# Nanobody substitutions against a Hyphomicrobium regulatory protein

The target is a regulatory protein from Hyphomicrobium, or possibly one domain of it: MALVLVAFAAVLPAVAGERSTDVELIMVDDPACRFCQKWNEAVGKGYAKSPEGAAAPLKRVPRGAPELQGLAPVIYTPTFIVMDGGGEVGRISGYSGPSYFYSDLRDILARAGHLRGS

The starting nanobody, numbered sequentially along the chain: QVQLAETGGGLVQPGGARTLSCAASESISDFEAVGWYRQAPGKPRELVAEILRNGGINYGDSLKGRFTISRDNAANTVNLQMNNLAPEDTALYYCNAMVIRRNVIYTYWGQGTQVTVSS

The predicted pose of the binder on its target:
Amino acid sequence: MALVLVAFAAVLPAVAGERSTDVELIMVDDPACRFCQKWNEAVGKGYAKSPEGAAAPLKRVPRGAPELQGLAPVIYTPTFIVMDGGGEVGRISGYSGPSYFYSDLRDILARAGHLRGS
Amino acid sequence: QVQLAETGGGLVQPGGARTLSCAASESISDFEAVGWYRQAPGKPRELVAEILRNGGINYGDSLKGRFTISRDNAANTVNLQMNNLAPEDTALYYCNAMVIRRNVIYTYWGQGTQVTVSS
């Protein structure tokens, strides 16, 4: 009676790493908002291809949207809210140009463990 | 970077009381808001209580005056006194802090402490 030891090379599933699919950027948007239009022109067209956009995909919502329930009130448009696994980790009230937007967003994402900071 | 550490969770009988404490790595007097949230399984995270920099206090709608939040600047803690606990209060309780820099709000979470009210 021969005992055959078969070494199985187990293909381990990839270690669950960063939870980028649970991270999103909510833009509280208003069609009549001039600064929302300025963001769209300067940032919006390229956002999805940026490192920040890959880490935190954009979701646009109006004031009063269900996605905002339970969060701190939104006073200004645009307001950008970074959500991580159901919890807000930061927000940017208003828009002061692409340099401040990306710098602030990178900092929020880095503090939440989703993007290297500046 | 703000670190928040919760203590005081555990098993409690219905009608009982419990105090949760949150220790912060930075002065809590500098936070724009500091307080407590909770999350029951399968439910969204909800506000329990918060203290604003101006001293204002907000409580979640469902608490009916059973919970009291306070801060102790000397100990650098934010405490939640919970009274008359019921099974619906079973949840993971999170310490939360908000810091404002210009037009940006940074939100920090603790790891959470479990409170379980036996039925």

Every structure and binding effect described here is a computer prediction, not a measurement.

Candidate 1. With N58->R + I105->T, the modelled interaction gets stronger. In CDR2, N58 has no stable contact, whereas arginine just reaches target L71, A72 and P73. In CDR3, threonine preserves isoleucine's backbone hydrogen bond and packing with target R91, although binder V104 loses contact with target I92. Arginine's reach may help, but the substitutions are not tested separately. Both enter the parent.

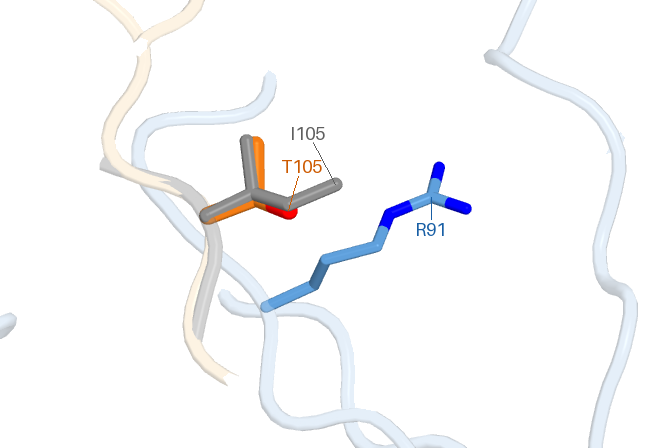
I105->T beside target R91, with the old side chain gray, the new one orange and target residues blue. The close-ups each come from a single predicted structure, whose polar contacts are dashed; the text follows the consensus of the predictions, so the two can differ.

Candidate 2. R58->G + N103->Y comes out behind the parent in the prediction. Glycine gives up the light contact with target L71, A72 and P73. Tyrosine keeps the main-chain pairing with target S93 but lacks asparagine's additional hydrogen bond to that backbone. Either loss could matter, and the parent stays.

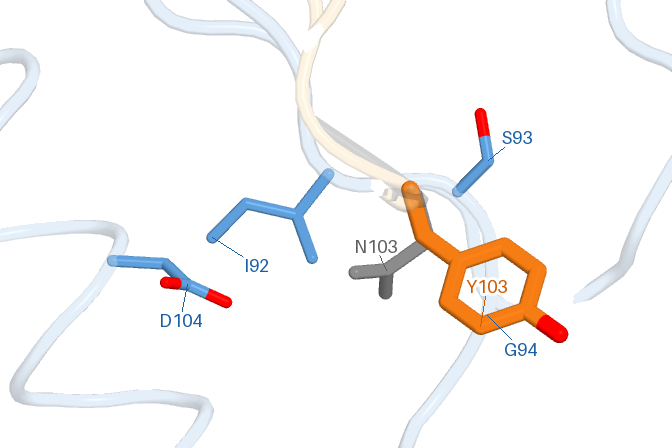
N103->Y with target I92, S93, G94 and D104.

Candidate 3. R58->Q + N103->G is predicted to be strongly deleterious. No reliable bound structure emerges, so the new contacts are unknown. Glutamine shortens the reach toward target P73, while glycine removes the amide facing target S93 and may loosen CDR3.

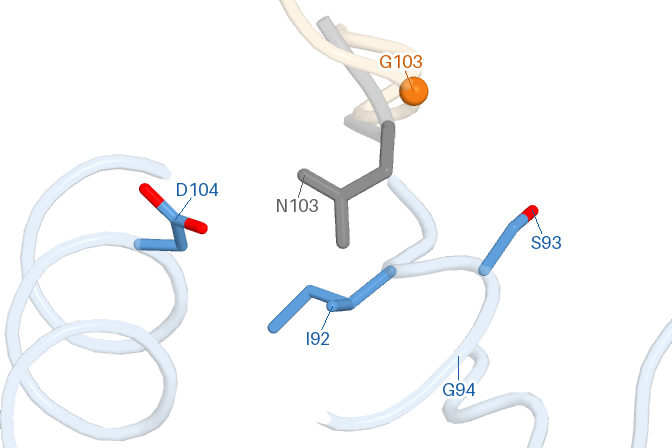
N103->G with target I92, S93, G94 and D104.

Candidate 4. Computed binding goes down sharply with V104->A + T105->W, and the nanobody cannot be placed with confidence. In the parent, V104 rests against target D104 and I108, and T105 lies along target R91. Alanine may underfill the first site, or tryptophan may crowd the second.

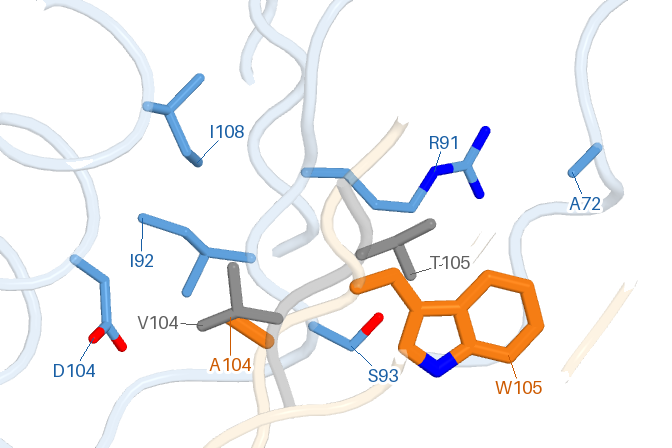
V104->A + T105->W with target A72, R91, I92, S93, D104 and I108.

Candidate 5. S29->A + F31->L is predicted to be beneficial. Neither CDR1 position touches the target consistently before or after, so the contacts do not explain the gain. Both substitutions are carried forward.

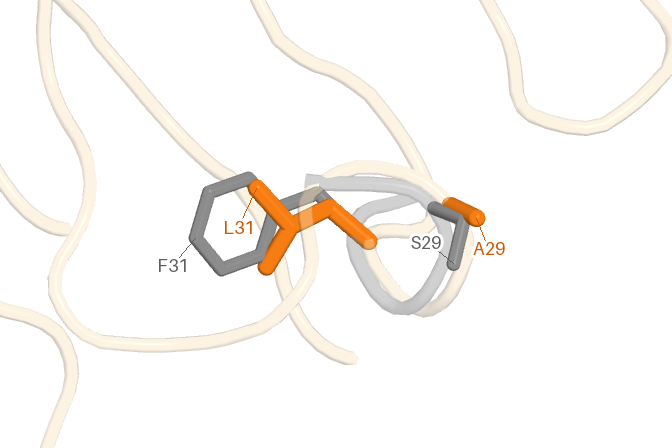
S29->A + F31->L, with no target residue near enough to be drawn.

Candidate 6. The modelled interaction gets weaker with R102->S + T105->S. Binder R102 forms a salt bridge with target D104, which the short, neutral serine cannot replace. S105 retains the main-chain pairing with target R91 and trades threonine's packing for another hydrogen bond to that backbone. The lost charge pair, the lost packing or both may be responsible.

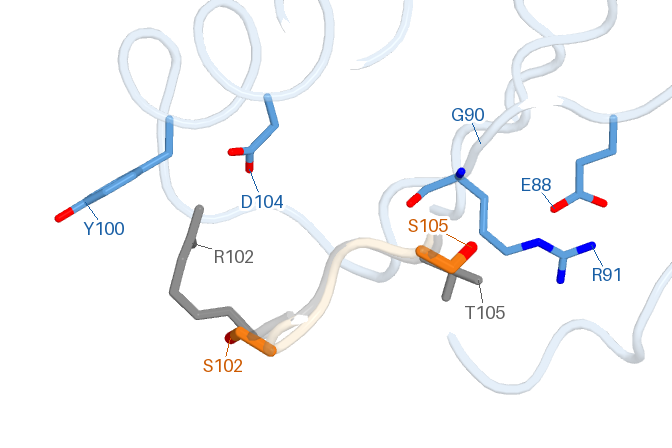
R102->S + T105->S with target E88, G90, R91, Y100 and D104.

Candidate 7. R102->M + Y106->W comes out far behind in the prediction. Methionine is long but uncharged, and the salt bridge to target D104 disappears. Tryptophan covers target I108 and R111 as tyrosine does, and also lies against target D107. The broader contact apparently fails to offset the lost bridge, or the larger ring is itself a poor fit.

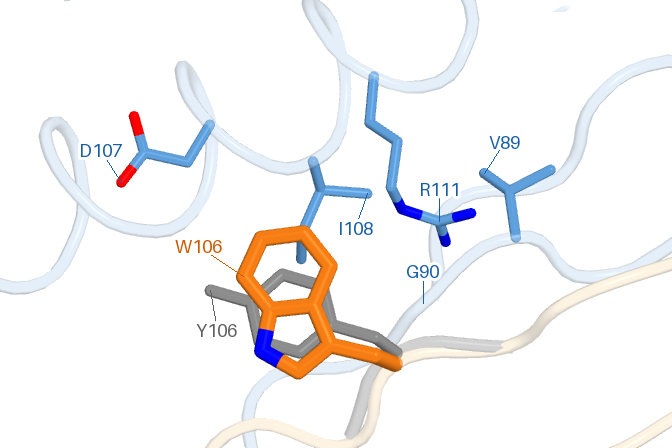
Y106->W with target V89, G90, D107, I108 and R111.

Candidate 8. Y106->R + Y108->H is predicted to be very damaging, and yields no trustworthy complex. Both parent tyrosines lean on target R111, and Y106 also contacts target I108. Arginine would bring a positive charge next to R111, a plausible source of repulsion, while histidine offers a smaller ring.

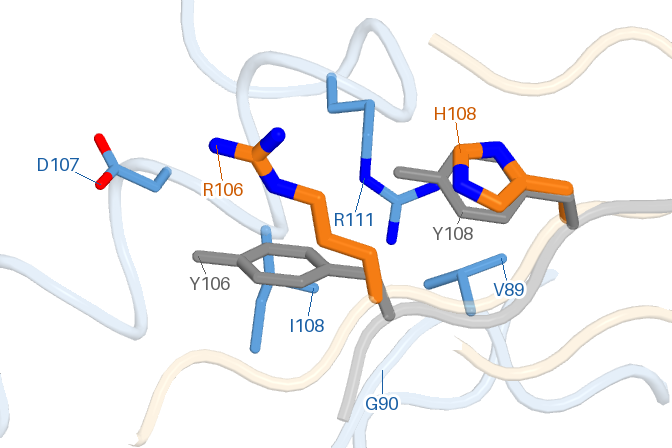
Y106->R + Y108->H laid onto the parent's pose, with target V89, G90, D107, I108 and R111.

Candidate 9. With R58->I + R102->T, computed binding falls steeply and the binding mode becomes uncertain. In the current parent, R58 sits against target P73 and R102 pairs with target D104. Both replacements are shorter, β-branched and neutral, so they probably cannot reproduce those contacts.

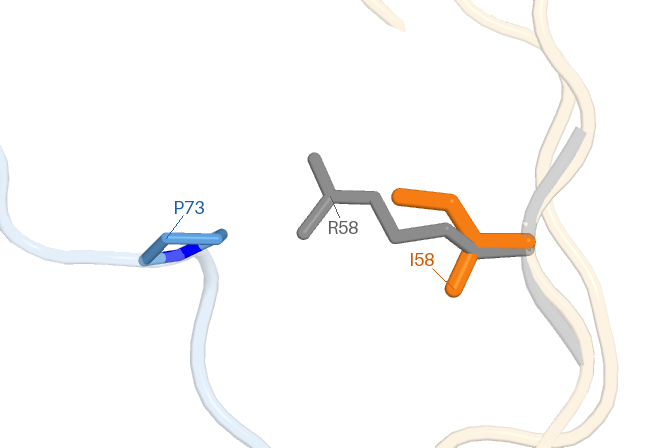
R58->I laid onto the parent's pose, with target P73.

Candidate 10. V104->T + T107->S makes the modelled interaction much weaker. T104 still touches target I108, but now hydrogen-bonds to target D104 where valine packed against it. S107 keeps threonine's contacts with target E88 and V89 and adds a hydrogen bond to the E88 backbone. The new bonds bring no net benefit, perhaps because a hydroxyl next to the greasy target I108 is costly to strip of water.

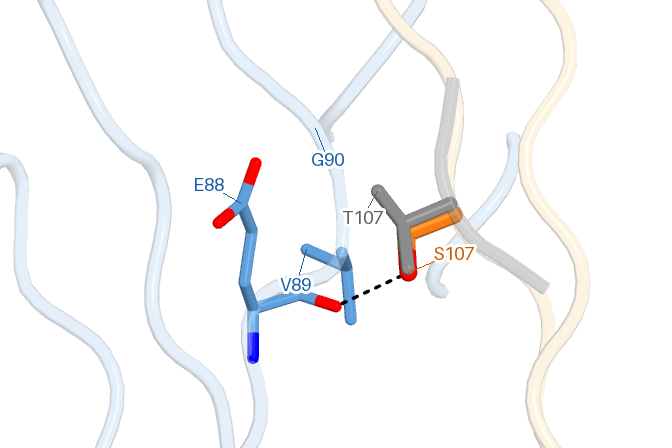
T107->S with target E88, V89 and G90.

Candidate 11. R102->H + Y106->P is predicted to be highly deleterious, with no dependable docked structure. Histidine, shorter and mostly neutral, is a poor stand-in for the arginine paired with target D104. Proline removes the aromatic ring from target I108 and R111, and could distort the stretch of CDR3 that pairs with the target's strand.

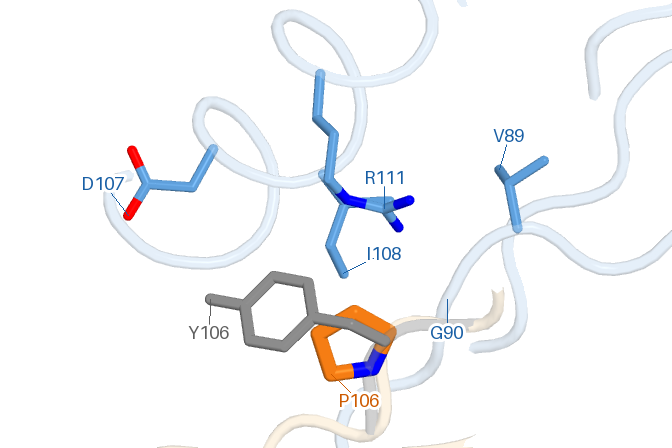
Y106->P laid onto the parent's pose, with target V89, G90, D107, I108 and R111.

Candidate 12. Computed binding drops a long way with T105->N + Y106->R, and the prediction settles on no clear placement. Asparagine lacks the β-branch of the threonine lying along target R91. Arginine again replaces the ring beside target I108 and R111 with a positive charge, which makes it a suspect, though it is not tested alone.

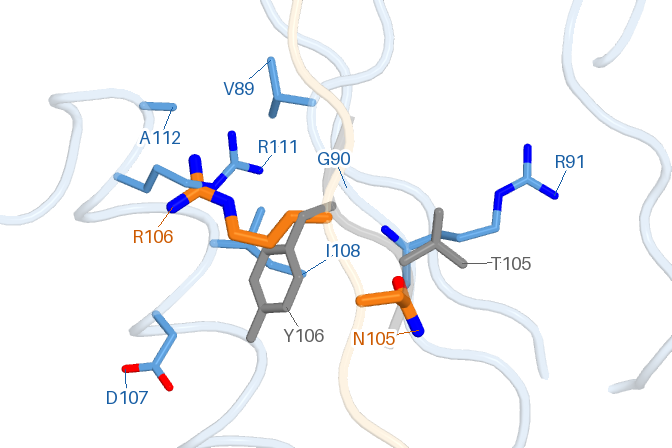
T105->N + Y106->R laid onto the parent's pose, with target V89, G90, R91, D107, I108, R111 and A112.

Candidate 13. R102->N + Y106->L lands well behind the parent in the prediction. Asparagine makes no lasting contact in place of the salt bridge to target D104. Leucine still meets target R111 but no longer reaches target I108, suggesting that a smaller aliphatic side chain does not span this patch of helix.

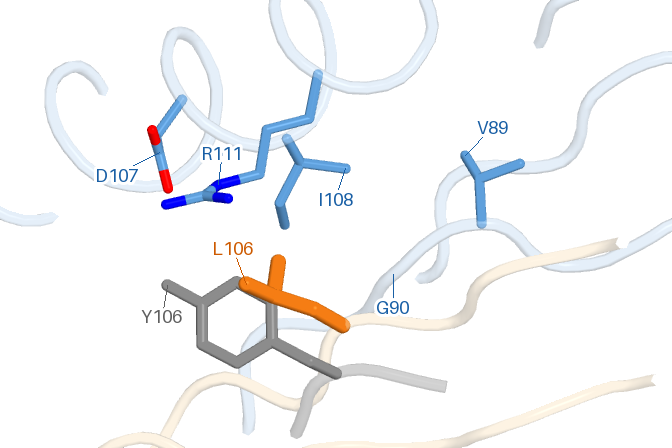
Y106->L with target V89, G90, D107, I108 and R111.

Candidate 14. Y106->R + Y108->W is predicted to be severely damaging, and its bound geometry is unresolved. Tryptophan keeps an aromatic ring available for target R111, yet the pair does not stand in for the parent's tyrosines. Arginine at binder 106 has now fared badly with each of its partners, which points toward that shared substitution.

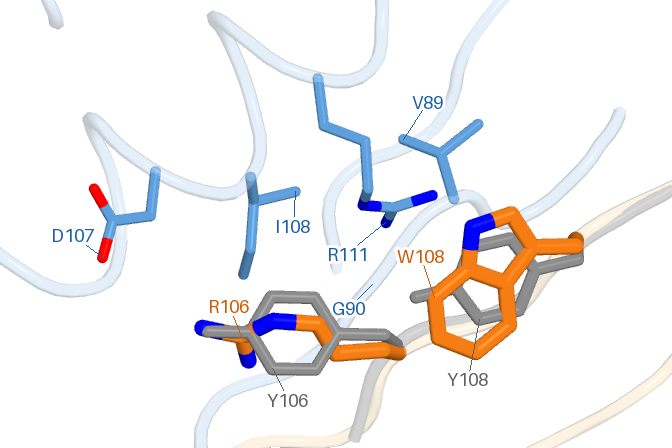
Y106->R + Y108->W laid onto the parent's pose, with target V89, G90, D107, I108 and R111.

Candidate 15. The modelled interaction weakens with N103->W + Y108->R. Like tyrosine earlier, W103 keeps the main-chain pairing with target S93 but loses asparagine's extra hydrogen bond. R108 only grazes the like-charged target R111, where tyrosine packed against it. The salt bridge from binder R102 to target D104 also goes, so several losses may contribute.

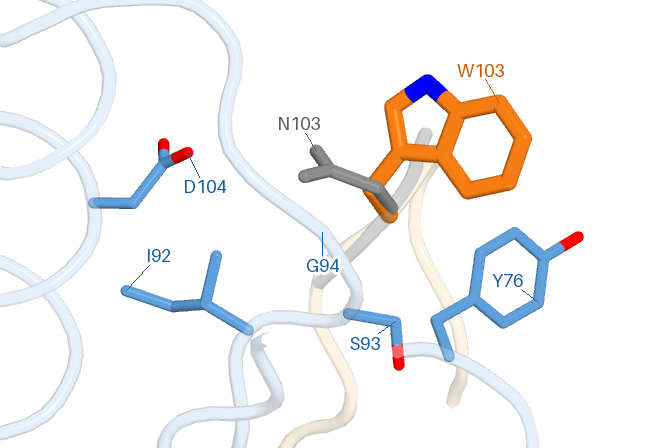
N103->W with target Y76, I92, S93, G94 and D104.

Candidate 16. M98->R + T107->A is predicted to be advantageous. Arginine only brushes target A72, against which methionine packed. Alanine retains the backbone hydrogen bond and packing with target V89 but gives up contact with target E88. These reduced contacts do not explain the gain, although R98 may add longer-range attraction to acidic target residues. Both substitutions are kept.

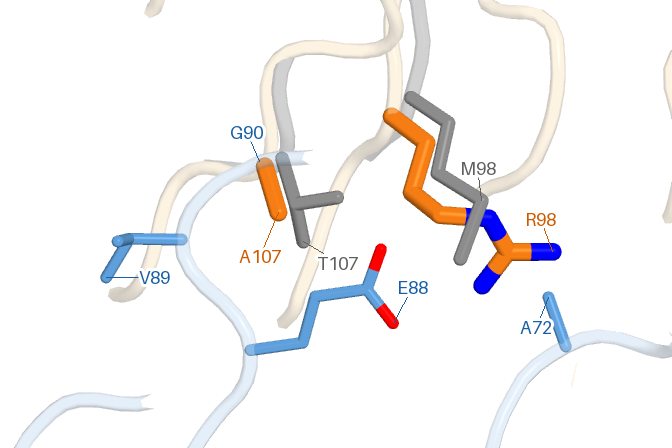
M98->R + T107->A with target A72, E88, V89 and G90.

Candidate 16 is the best design overall and comes out far ahead of the start in the prediction, with a confidently modelled interface. It carries S29->A + F31->L + N58->R + M98->R + I105->T + T107->A.

Final sequence: QVQLAETGGGLVQPGGARTLSCAASESIADLEAVGWYRQAPGKPRELVAEILRNGGIRYGDSLKGRFTISRDNAANTVNLQMNNLAPEDTALYYCNARVIRRNVTYAYWGQGTQVTVSS

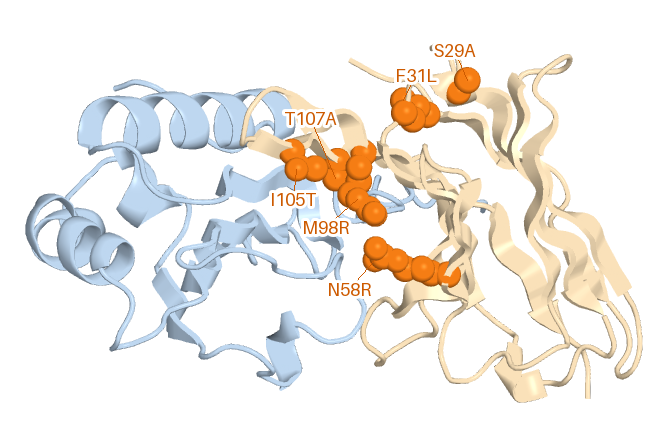
The final complex, with the target pale blue, the binder pale orange and side chains that differ from the start as orange spheres.

The predictions favor a CDR3 that pairs with the target's strand, with binder 103, 105 and 107 bonding backbone to backbone with target S93, R91 and V89. Asparagine suits 103, where it adds another hydrogen bond. Threonine fits at 105, and alanine suffices at 107. Framework W109 extends the contact to target G87 and E88.

Against the target's helix, they favor nonpolar valine at binder 104, on target D104 and I108, and tyrosines at binder 106 and 108. In the final model, Y106 lies on target I108 and R111 and hydrogen-bonds to target D107, while Y108 hydrogen-bonds to target R111.

Arginine is preferred at binder 58, reaching target P73, and at binder 102. Every candidate replacing R102 falls behind, although its salt bridge to target D104 is not among the final contacts. Binder R101, initially paired with target D107, ends up close to the like-charged target R111, a possible liability.

The predictions argue against arginine at binder 106 or 108, a smaller or polar residue at 104, glycine or bulky rings at 103, and proline within the paired strand. Because all substitutions come in pairs, each single-position preference remains an inference.